# Designing a minibinder against cyanophage Pam3 plug protein gp18

The target is the cyanophage baseplate Pam3 plug gp18 domain-containing protein.

Target sequence: MSVESEAQAFKELMSKLPTGYVKFIPFSARNAVSFEFNGVTVLLSALRYNEYSNCYMFDMSWSSTDIIYGIPIRAGIDILKQYKTPLPNMYASNRTFPSQEVLSWREMNLFLIDVSVLENVQS

Starting binder: DIMEIIFQLIYLLILILLKKKSERVIRRVMRRARRIYRRARREGLSNRWFTRKMVKLLKEVFRIAREN

Predicted starting complex, target first:
Amino acid sequence: MSVESEAQAFKELMSKLPTGYVKFIPFSARNAVSFEFNGVTVLLSALRYNEYSNCYMFDMSWSSTDIIYGIPIRAGIDILKQYKTPLPNMYASNRTFPSQEVLSWREMNLFLIDVSVLENVQS
Amino acid sequence: DIMEIIFQLIYLLILILLKKKSERVIRRVMRRARRIYRRARREGLSNRWFTRKMVKLLKEVFRIAREN
Repeated sequence: MSVESEAQAFKELMSKLPTGYVKFIPFSARNAVSFEFNGVTVLLSALRYNEYSNCYMFDMSWSSTDIIYGIPIRAGIDILKQYKTPLPNMYASNRTFPSQEVLSWREMNLFLIDVSVLENVQS
Repeated sequence: DIMEIIFQLIYLLILILLKKKSERVIRRVMRRARRIYRRARREGLSNRWFTRKMVKLLKEVFRIAREN
């Protein structure tokens, strides 16, 4: 009931957005998460803190041979920009103010956002 | 907490959509978003109420983004 109400509220918001793609990725330190995008199954895994870079990192794969290790998570930027992936853009936000550097895992959420579709709607 | 997730998404969308606007414009829109969020938390307003307010705000953000 409360879970169903929350899912409906999120679905309502998504239906009111223009023709862009936005997906919330419930990724946690405890569990890998998988999802499909344009017929490709993507796995995010191994969320961990890297002491050298002072940031959280994760691994991404979308086939047995398409694997990226150690993607650093930084707030407010497209964390996939420097990689060749089948995904559009991925952004991290913390619980309160995502403009901050160095996210706490407990305060972080990941979003898959197709920025090119959003920008095309503007033109 | 879905309301917090929605708020974080709206915050990101404002930054993405208004990236070419002045910091003053972005800050004004963010202040409005934060005010709506804090009201919803303080008064215990529903997720549906909050979502409707965020949709309204997002439509205005798109309008601002289209301005020269």

Nothing here is measured in a lab: every structure and every outcome is a computed prediction.

## 1. Ile2→Arg

Binder Ile2, at the start of helix 1, rests against target Glu6 and Phe10. If it becomes Arg, binding is likely to be much poorer.

The model no longer places the binder reliably, so there are no new contacts to inspect. Arg might seem a good partner for Glu6, but the nonpolar contact with Phe10 may matter more. The starting design remains the template, the best design so far and the base for the next variant.

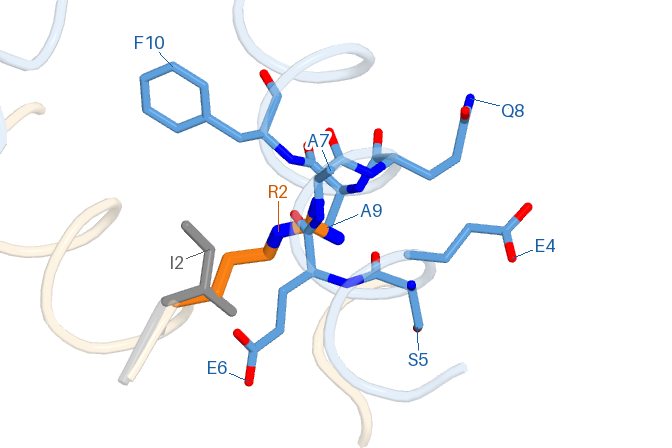
Ile2→Arg laid onto the template's pose near target Glu6 and Phe10, with the old side chain gray, the new one orange and target residues blue. Each close-up shows one of several predicted models, with close polar atoms joined by dashes; some don't hold up in repeat predictions, and the text doesn't count them.

## 2. Ile2→Thr and Leu9→Ile

Thr replaces the same Ile2, and Ile replaces binder Leu9, which lies against target Met14, Val22 and Phe111. Here's what the pair does in the prediction: it lowers affinity sharply.

No dependable pose emerges. Thr offers Phe10 less nonpolar surface, while Ile moves bulk close to the helix backbone, where it may fit poorly. Either could be responsible, and both are dropped.

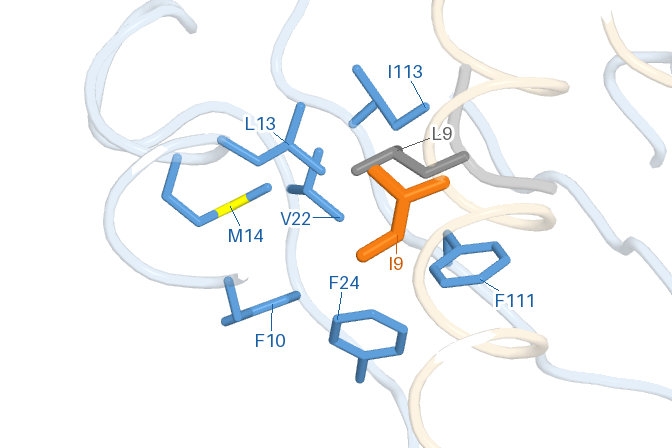
Leu9→Ile among target Phe10, Met14, Val22 and Phe111.

## 3. Phe7→Gly and Leu58→Lys

Binder Phe7 has no consistent target contact, while Leu58, on helix 3, touches target Leu17. Introducing Gly and Lys at these positions greatly decreases predicted affinity.

The binder's placement is uncertain. Gly tends to destabilize helices, and Lys puts a charge into a hydrophobic contact, so there are two plausible causes. The template stays.

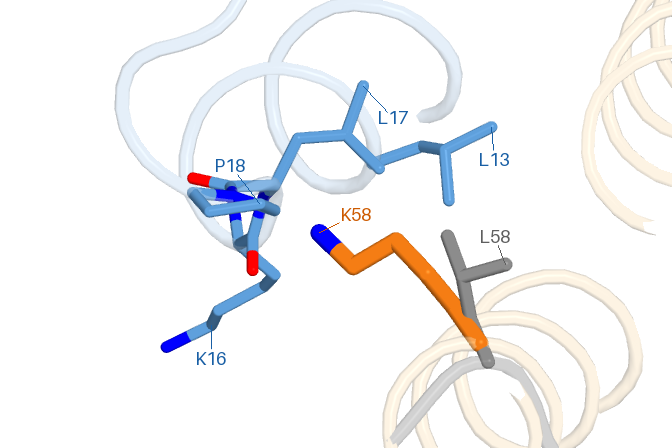
Leu58→Lys laid onto the template's pose near target Lys16, Leu17 and Pro18.

## 4. Glu4→Arg and Leu9→Ile

Binder Glu4 forms a salt bridge with target Arg95, and Leu9 again starts against target Met14, Val22 and Phe111. Per the model, this combination probably lowers affinity.

There is no trustworthy pose. Arg4 would turn attraction to Arg95 into repulsion, but Ile9 now features in two weaker variants and is also a suspect. Neither change is kept.

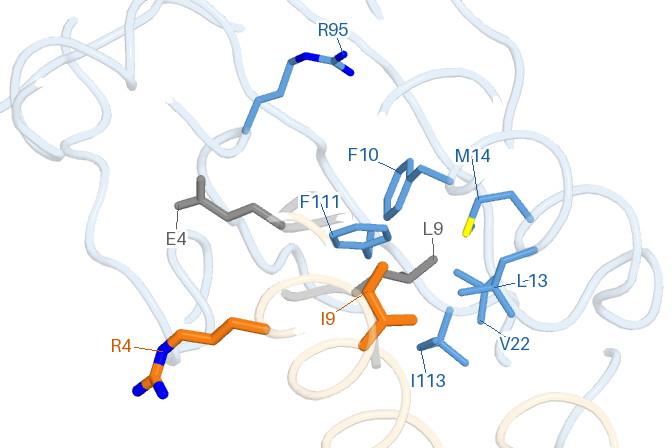
Leu9→Ile and Glu4→Arg, with target Met14, Val22, Arg95 and Phe111.

## 5. Val55→Asn

Binder Val55, on helix 3, sits against target Leu13 and Lys16. Introducing Asn here raises predicted affinity.

Asn55 only grazes target Lys16 and Leu17, but binder Ile5 and Leu9 both gain contact with target Phe10. Removing the branched Val may let helix 1 settle more snugly, and a polar amide may suit a spot beside Lys. This variant becomes the template.

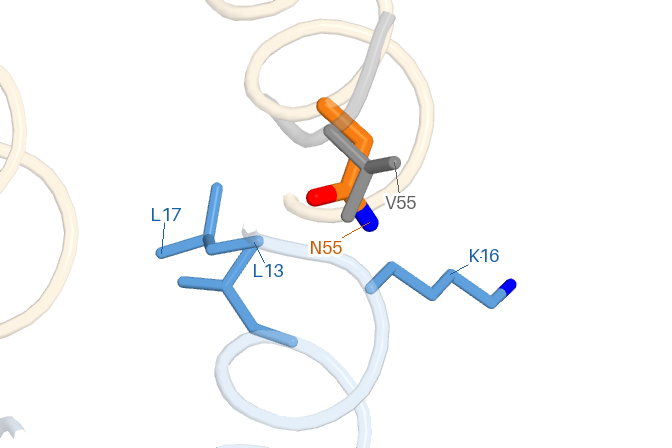
Val55→Asn beside target Leu13, Lys16 and Leu17.

## 6. Tyr11→Phe and Asn55→Ala

Binder Tyr11 leans on target Phe97, and Asn55 makes its light contact with target Lys16 and Leu17. Together, the two changes are predicted to weaken binding.

Phe11 touches target Phe97 and Pro98, while Ala55 has no lasting contact. Binder Ile5 loses target Phe10, and binder Leu17 and Phe62 lose target Leu118. That suggests looser packing overall, though this variant cannot say which change causes it. The template is unchanged.

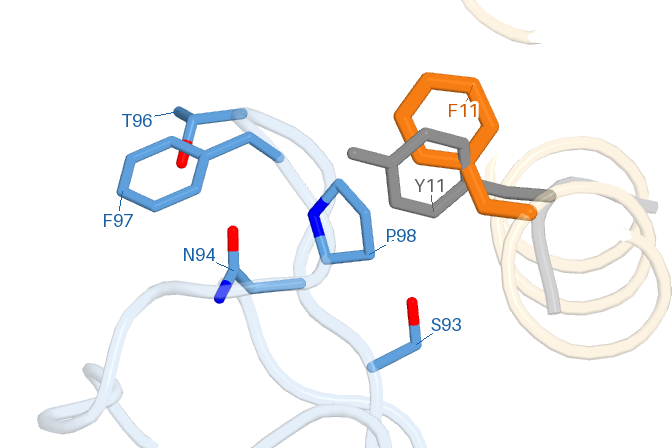
Tyr11→Phe near target Thr96, Phe97 and Pro98.

## 7. Tyr11→Phe

This time binder Tyr11, beside target Phe97, changes alone. If its hydroxyl is removed, binding is likely to be poorer.

Phe11 again reaches target Phe97 and Pro98, and binder Leu17 gains target Gln122. However, binder Gln8 loses a hydrogen bond to target Ser93, and binder Leu12 loses contact with target Ala92. The hydroxyl may suit this partly polar loop, although the contacts show no direct role for it. Tyr11 stays, and Ala55 is not needed to explain the previous drop.

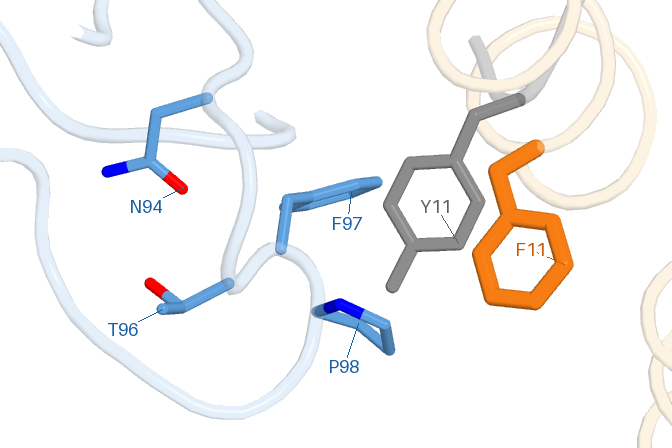
Tyr11→Phe alongside target Asn94, Thr96, Phe97 and Pro98.

## 8. Leu9→Ala and Thr51→Val

Binder Leu9 now touches target Phe10, Met14, Val22 and Phe111, and Thr51, on helix 3, touches target Leu13. Here's what the two changes do: they raise predicted affinity.

Ala9 retains only Phe10 and Phe111, but its neighbors make up ground: binder Ile6 reaches target Met14, Gln8 reaches Phe111, and Leu13 reaches Val22. Val51 touches target Leu13 and Leu17. Binder Gln8 loses its hydrogen bond to Ser93 here too, so that loss alone need not be costly.

A smaller residue at 9 may let the helix sit closer, which would also fit the results with Ile. Val, meanwhile, trades Thr's hydroxyl for a methyl, a natural match for two leucines. The credit cannot be divided, and both changes enter the template.

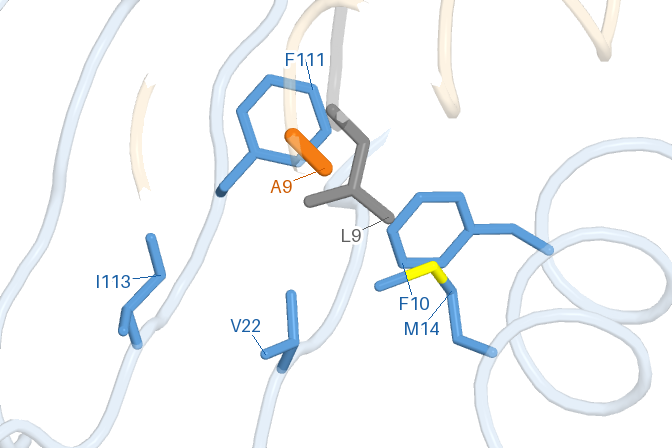
Leu9→Ala facing target Phe10, Met14, Val22 and Phe111.

## 9. Ile6→Leu and Phe7→Ile

Binder Ile6 contacts target Phe10, Leu13 and Met14, while Phe7 makes no regular contact. Introducing Leu and Ile leaves predicted affinity about the same.

Leu6 keeps all three partners, and Ile7 stays off the target. Binder Ile2 gains target Leu13, and binder Leu12 and Leu15 gain target Phe97. In exchange, binder Gln8 loses a hydrogen bond to the backbone of target Asn94, and binder Lys19 loses its salt bridge to target Glu119. These shifts may roughly cancel, and the template is retained.

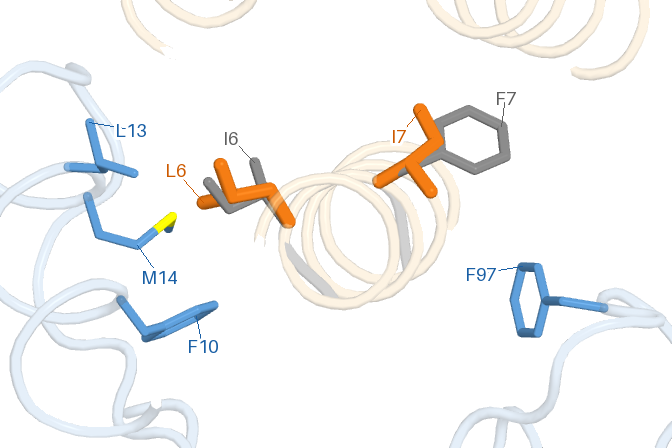
Ile6→Leu and Phe7→Ile, with target Phe10, Leu13, Met14 and Phe97.

## 10. Glu4→Gln and Arg66→Met

Binder Glu4 lies against target Arg95. Arg66, late in helix 3, touches target Gln122 and hydrogen-bonds to its backbone. Per the model, making both changes probably lowers affinity a great deal.

The pose becomes unreliable. Gln gives up the charge that complements Arg95, and the Met side chain cannot donate Arg's hydrogen bond. Either loss could matter, and neither change is carried forward.

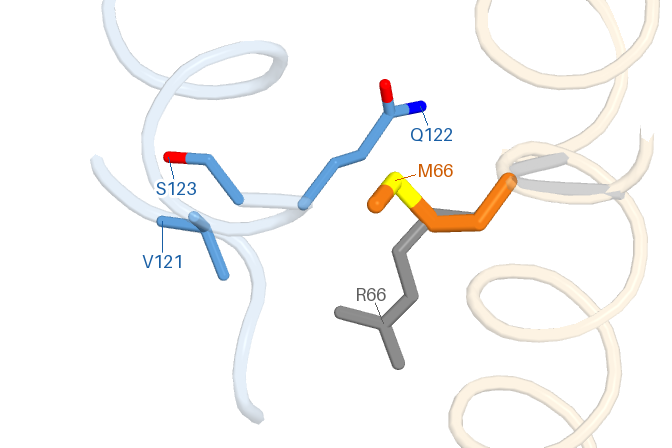
Arg66→Met laid onto the template's pose near target Val121, Gln122 and Ser123.

## 11. Leu17→Tyr

Binder Leu17, late in helix 1, meets target Leu118 and Gln122. Introducing Tyr here lowers predicted affinity steeply.

The model finds no convincing arrangement. As this is a single change, the position itself is sensitive, perhaps because a long, rigid ring with a polar tip cannot fit where Leu does. Leu17 stays.

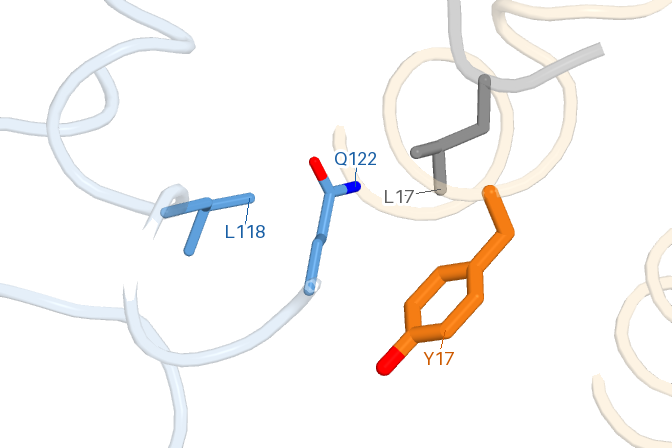
Leu17→Tyr next to target Leu118 and Gln122.

## 12. Ile2→Met and Ile5→Pro

Binder Ile2 now touches target Ala9 and Phe10, and Ile5 sits among target Phe10, Phe24 and Phe111. The double change is predicted to weaken binding severely.

No pose can be trusted. Pro lacks the backbone NH that helices use for hydrogen bonding, and it would cover less of the aromatic cluster. That makes it a strong suspect, but Met2 is not cleared, since every replacement of Ile2 has accompanied a large drop. The template stands.

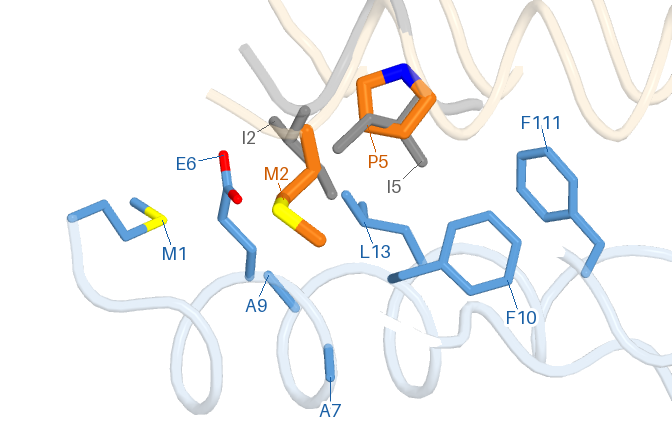
Ile5→Pro and Ile2→Met laid onto the template's pose near target Ala9, Phe10 and Phe111.

## 13. Leu13→Ile and Arg48→Glu

Binder Leu13 contacts target Thr19, Val22, Ile113 and Leu118. Binder Arg48, on helix 3, lies close to the similarly charged target Lys16. If both changes are made, binding is likely to be better.

Ile13 keeps all those partners except Val22, and binder Ile10 picks up target Leu17. Glu48 only brushes target Leu13 and Lys16, so relief of repulsion is a likelier benefit than a salt bridge. Ile13 may help the packing too, and the effects cannot be separated. This is the new template.

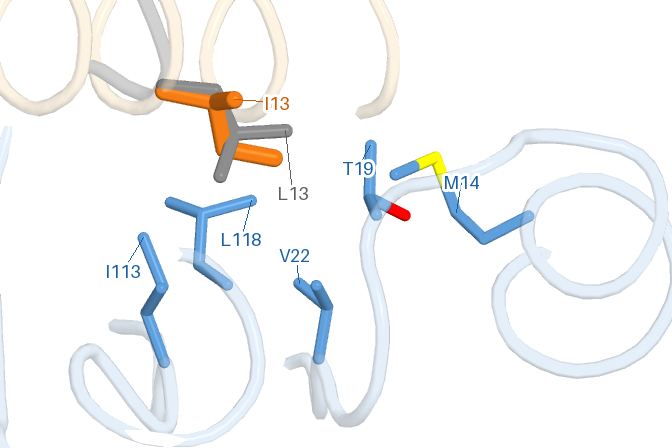
Leu13→Ile among target Thr19, Val22, Ile113 and Leu118.

## 14. Leu12→Ile

Binder Leu12 lies across target strand residues Tyr91, Ser93, Phe111 and Ile113. Here's what Ile does in its place: it leaves predicted affinity essentially unchanged.

Ile12 loses Ser93 but holds the three hydrophobic partners, so this surface seems to accept either shape. With no clear gain, the template keeps Leu.

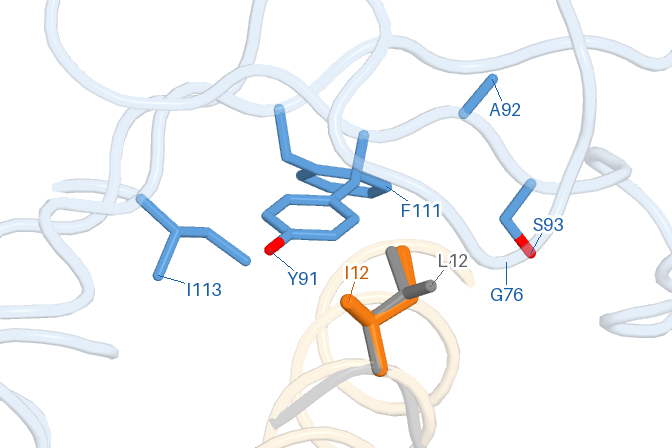
Leu12→Ile over target Tyr91, Ser93, Phe111 and Ile113.

## 15. Leu12→Ile and Arg38→Glu

The same change at Leu12 is paired with one at binder Arg38, a helix 2 residue with no persistent target contact. Introducing both leaves predicted affinity about where it is.

Ile12 touches all of Leu's partners this time, including target Ser93, and Glu38 stays clear of the target. The charge reversal probably does little because it lies outside the interface. Neither change is adopted.

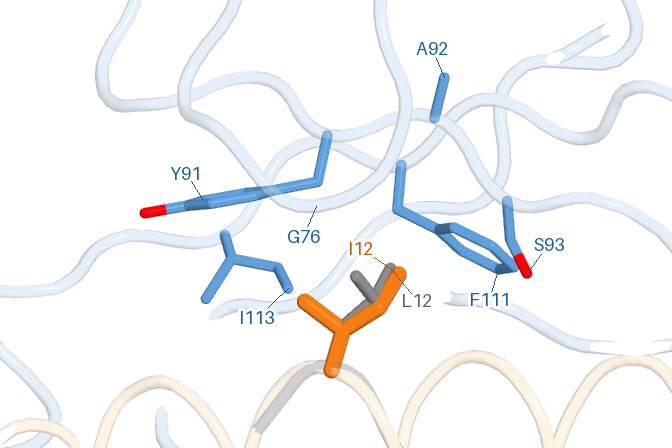
Leu12→Ile with target Tyr91, Ala92, Ser93, Phe111 and Ile113.

## 16. Ile13→Met and Leu17→Lys

Binder Ile13 touches target Thr19, Ile113 and Leu118, and binder Leu17 touches target Leu118 and Gln122. Per the model, switching them to Met and Lys probably lowers affinity drastically.

The binder has no well-defined placement. Lys would bring a charge up against Leu118, and together with the Tyr result this suggests that position 17 prefers a compact hydrophobic residue. Flexible Met13 may contribute as well. Both are discarded.

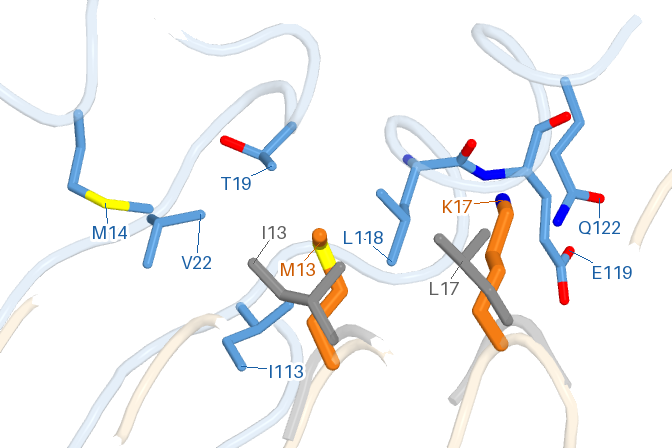
Ile13→Met and Leu17→Lys laid onto the template's pose near target Thr19, Ile113, Leu118 and Gln122.

## What the predictions favor against this target

The best design is variant 13, which carries Leu9→Ala, Leu13→Ile, Arg48→Glu, Thr51→Val and Val55→Asn. It has a confidently modelled interface and is predicted to bind far better than the starting design.

Final binder: DIMEIIFQAIYLIILILLKKKSERVIRRVMRRARRIYRRARREGLSNEWFVRKMNKLLKEVFRIAREN

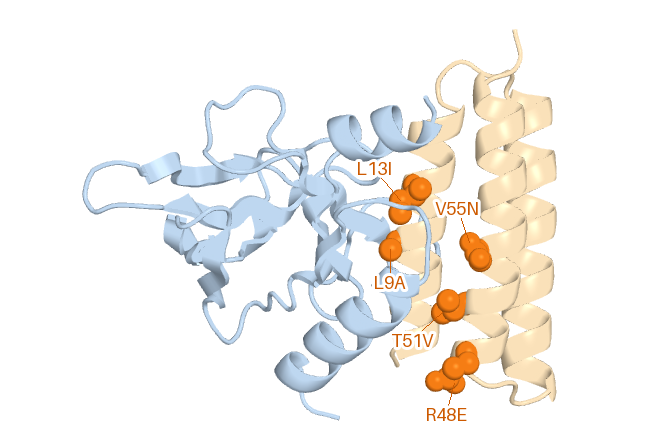
The final complex, with the target pale blue, the binder pale orange and side chains that differ from the start shown as orange spheres.

The predictions favor a mostly aliphatic face on binder helix 1. Ile2, Ile5, Ile6 and the small Ala9 surround target Phe10, with Ile5 and Ala9 also reaching Phe111. Binder Leu12, Ile13, Ile16 and Leu17 cover the stretch formed by target Tyr91, Ile113 and Leu118. Leu and Ile look interchangeable at 12, and probably at 6.

Helix 3 supplies a second hydrophobic strip, with binder Val51, Leu58 and Phe62 along target Leu13, Leu17 and Pro18. Near target Lys16, Asn is preferred to Val at 55, and the best design has Glu in place of Arg at 48.

Around the rim, the favored design keeps polar partners: binder Glu4 by target Arg95, Gln8 hydrogen-bonding to Ser93 and the Asn94 and Arg95 backbone, and Lys19 paired with Glu119. Binder Tyr11, beside target Pro98 and Ser99, is preferred to Phe.

Single changes argue against Arg at 2, Phe at 11 and Tyr at 17. Paired changes give less certain warnings against Gly or Pro in helix 1, Ile at 9, Lys at 17 or 58, and giving up Glu4 or Arg66.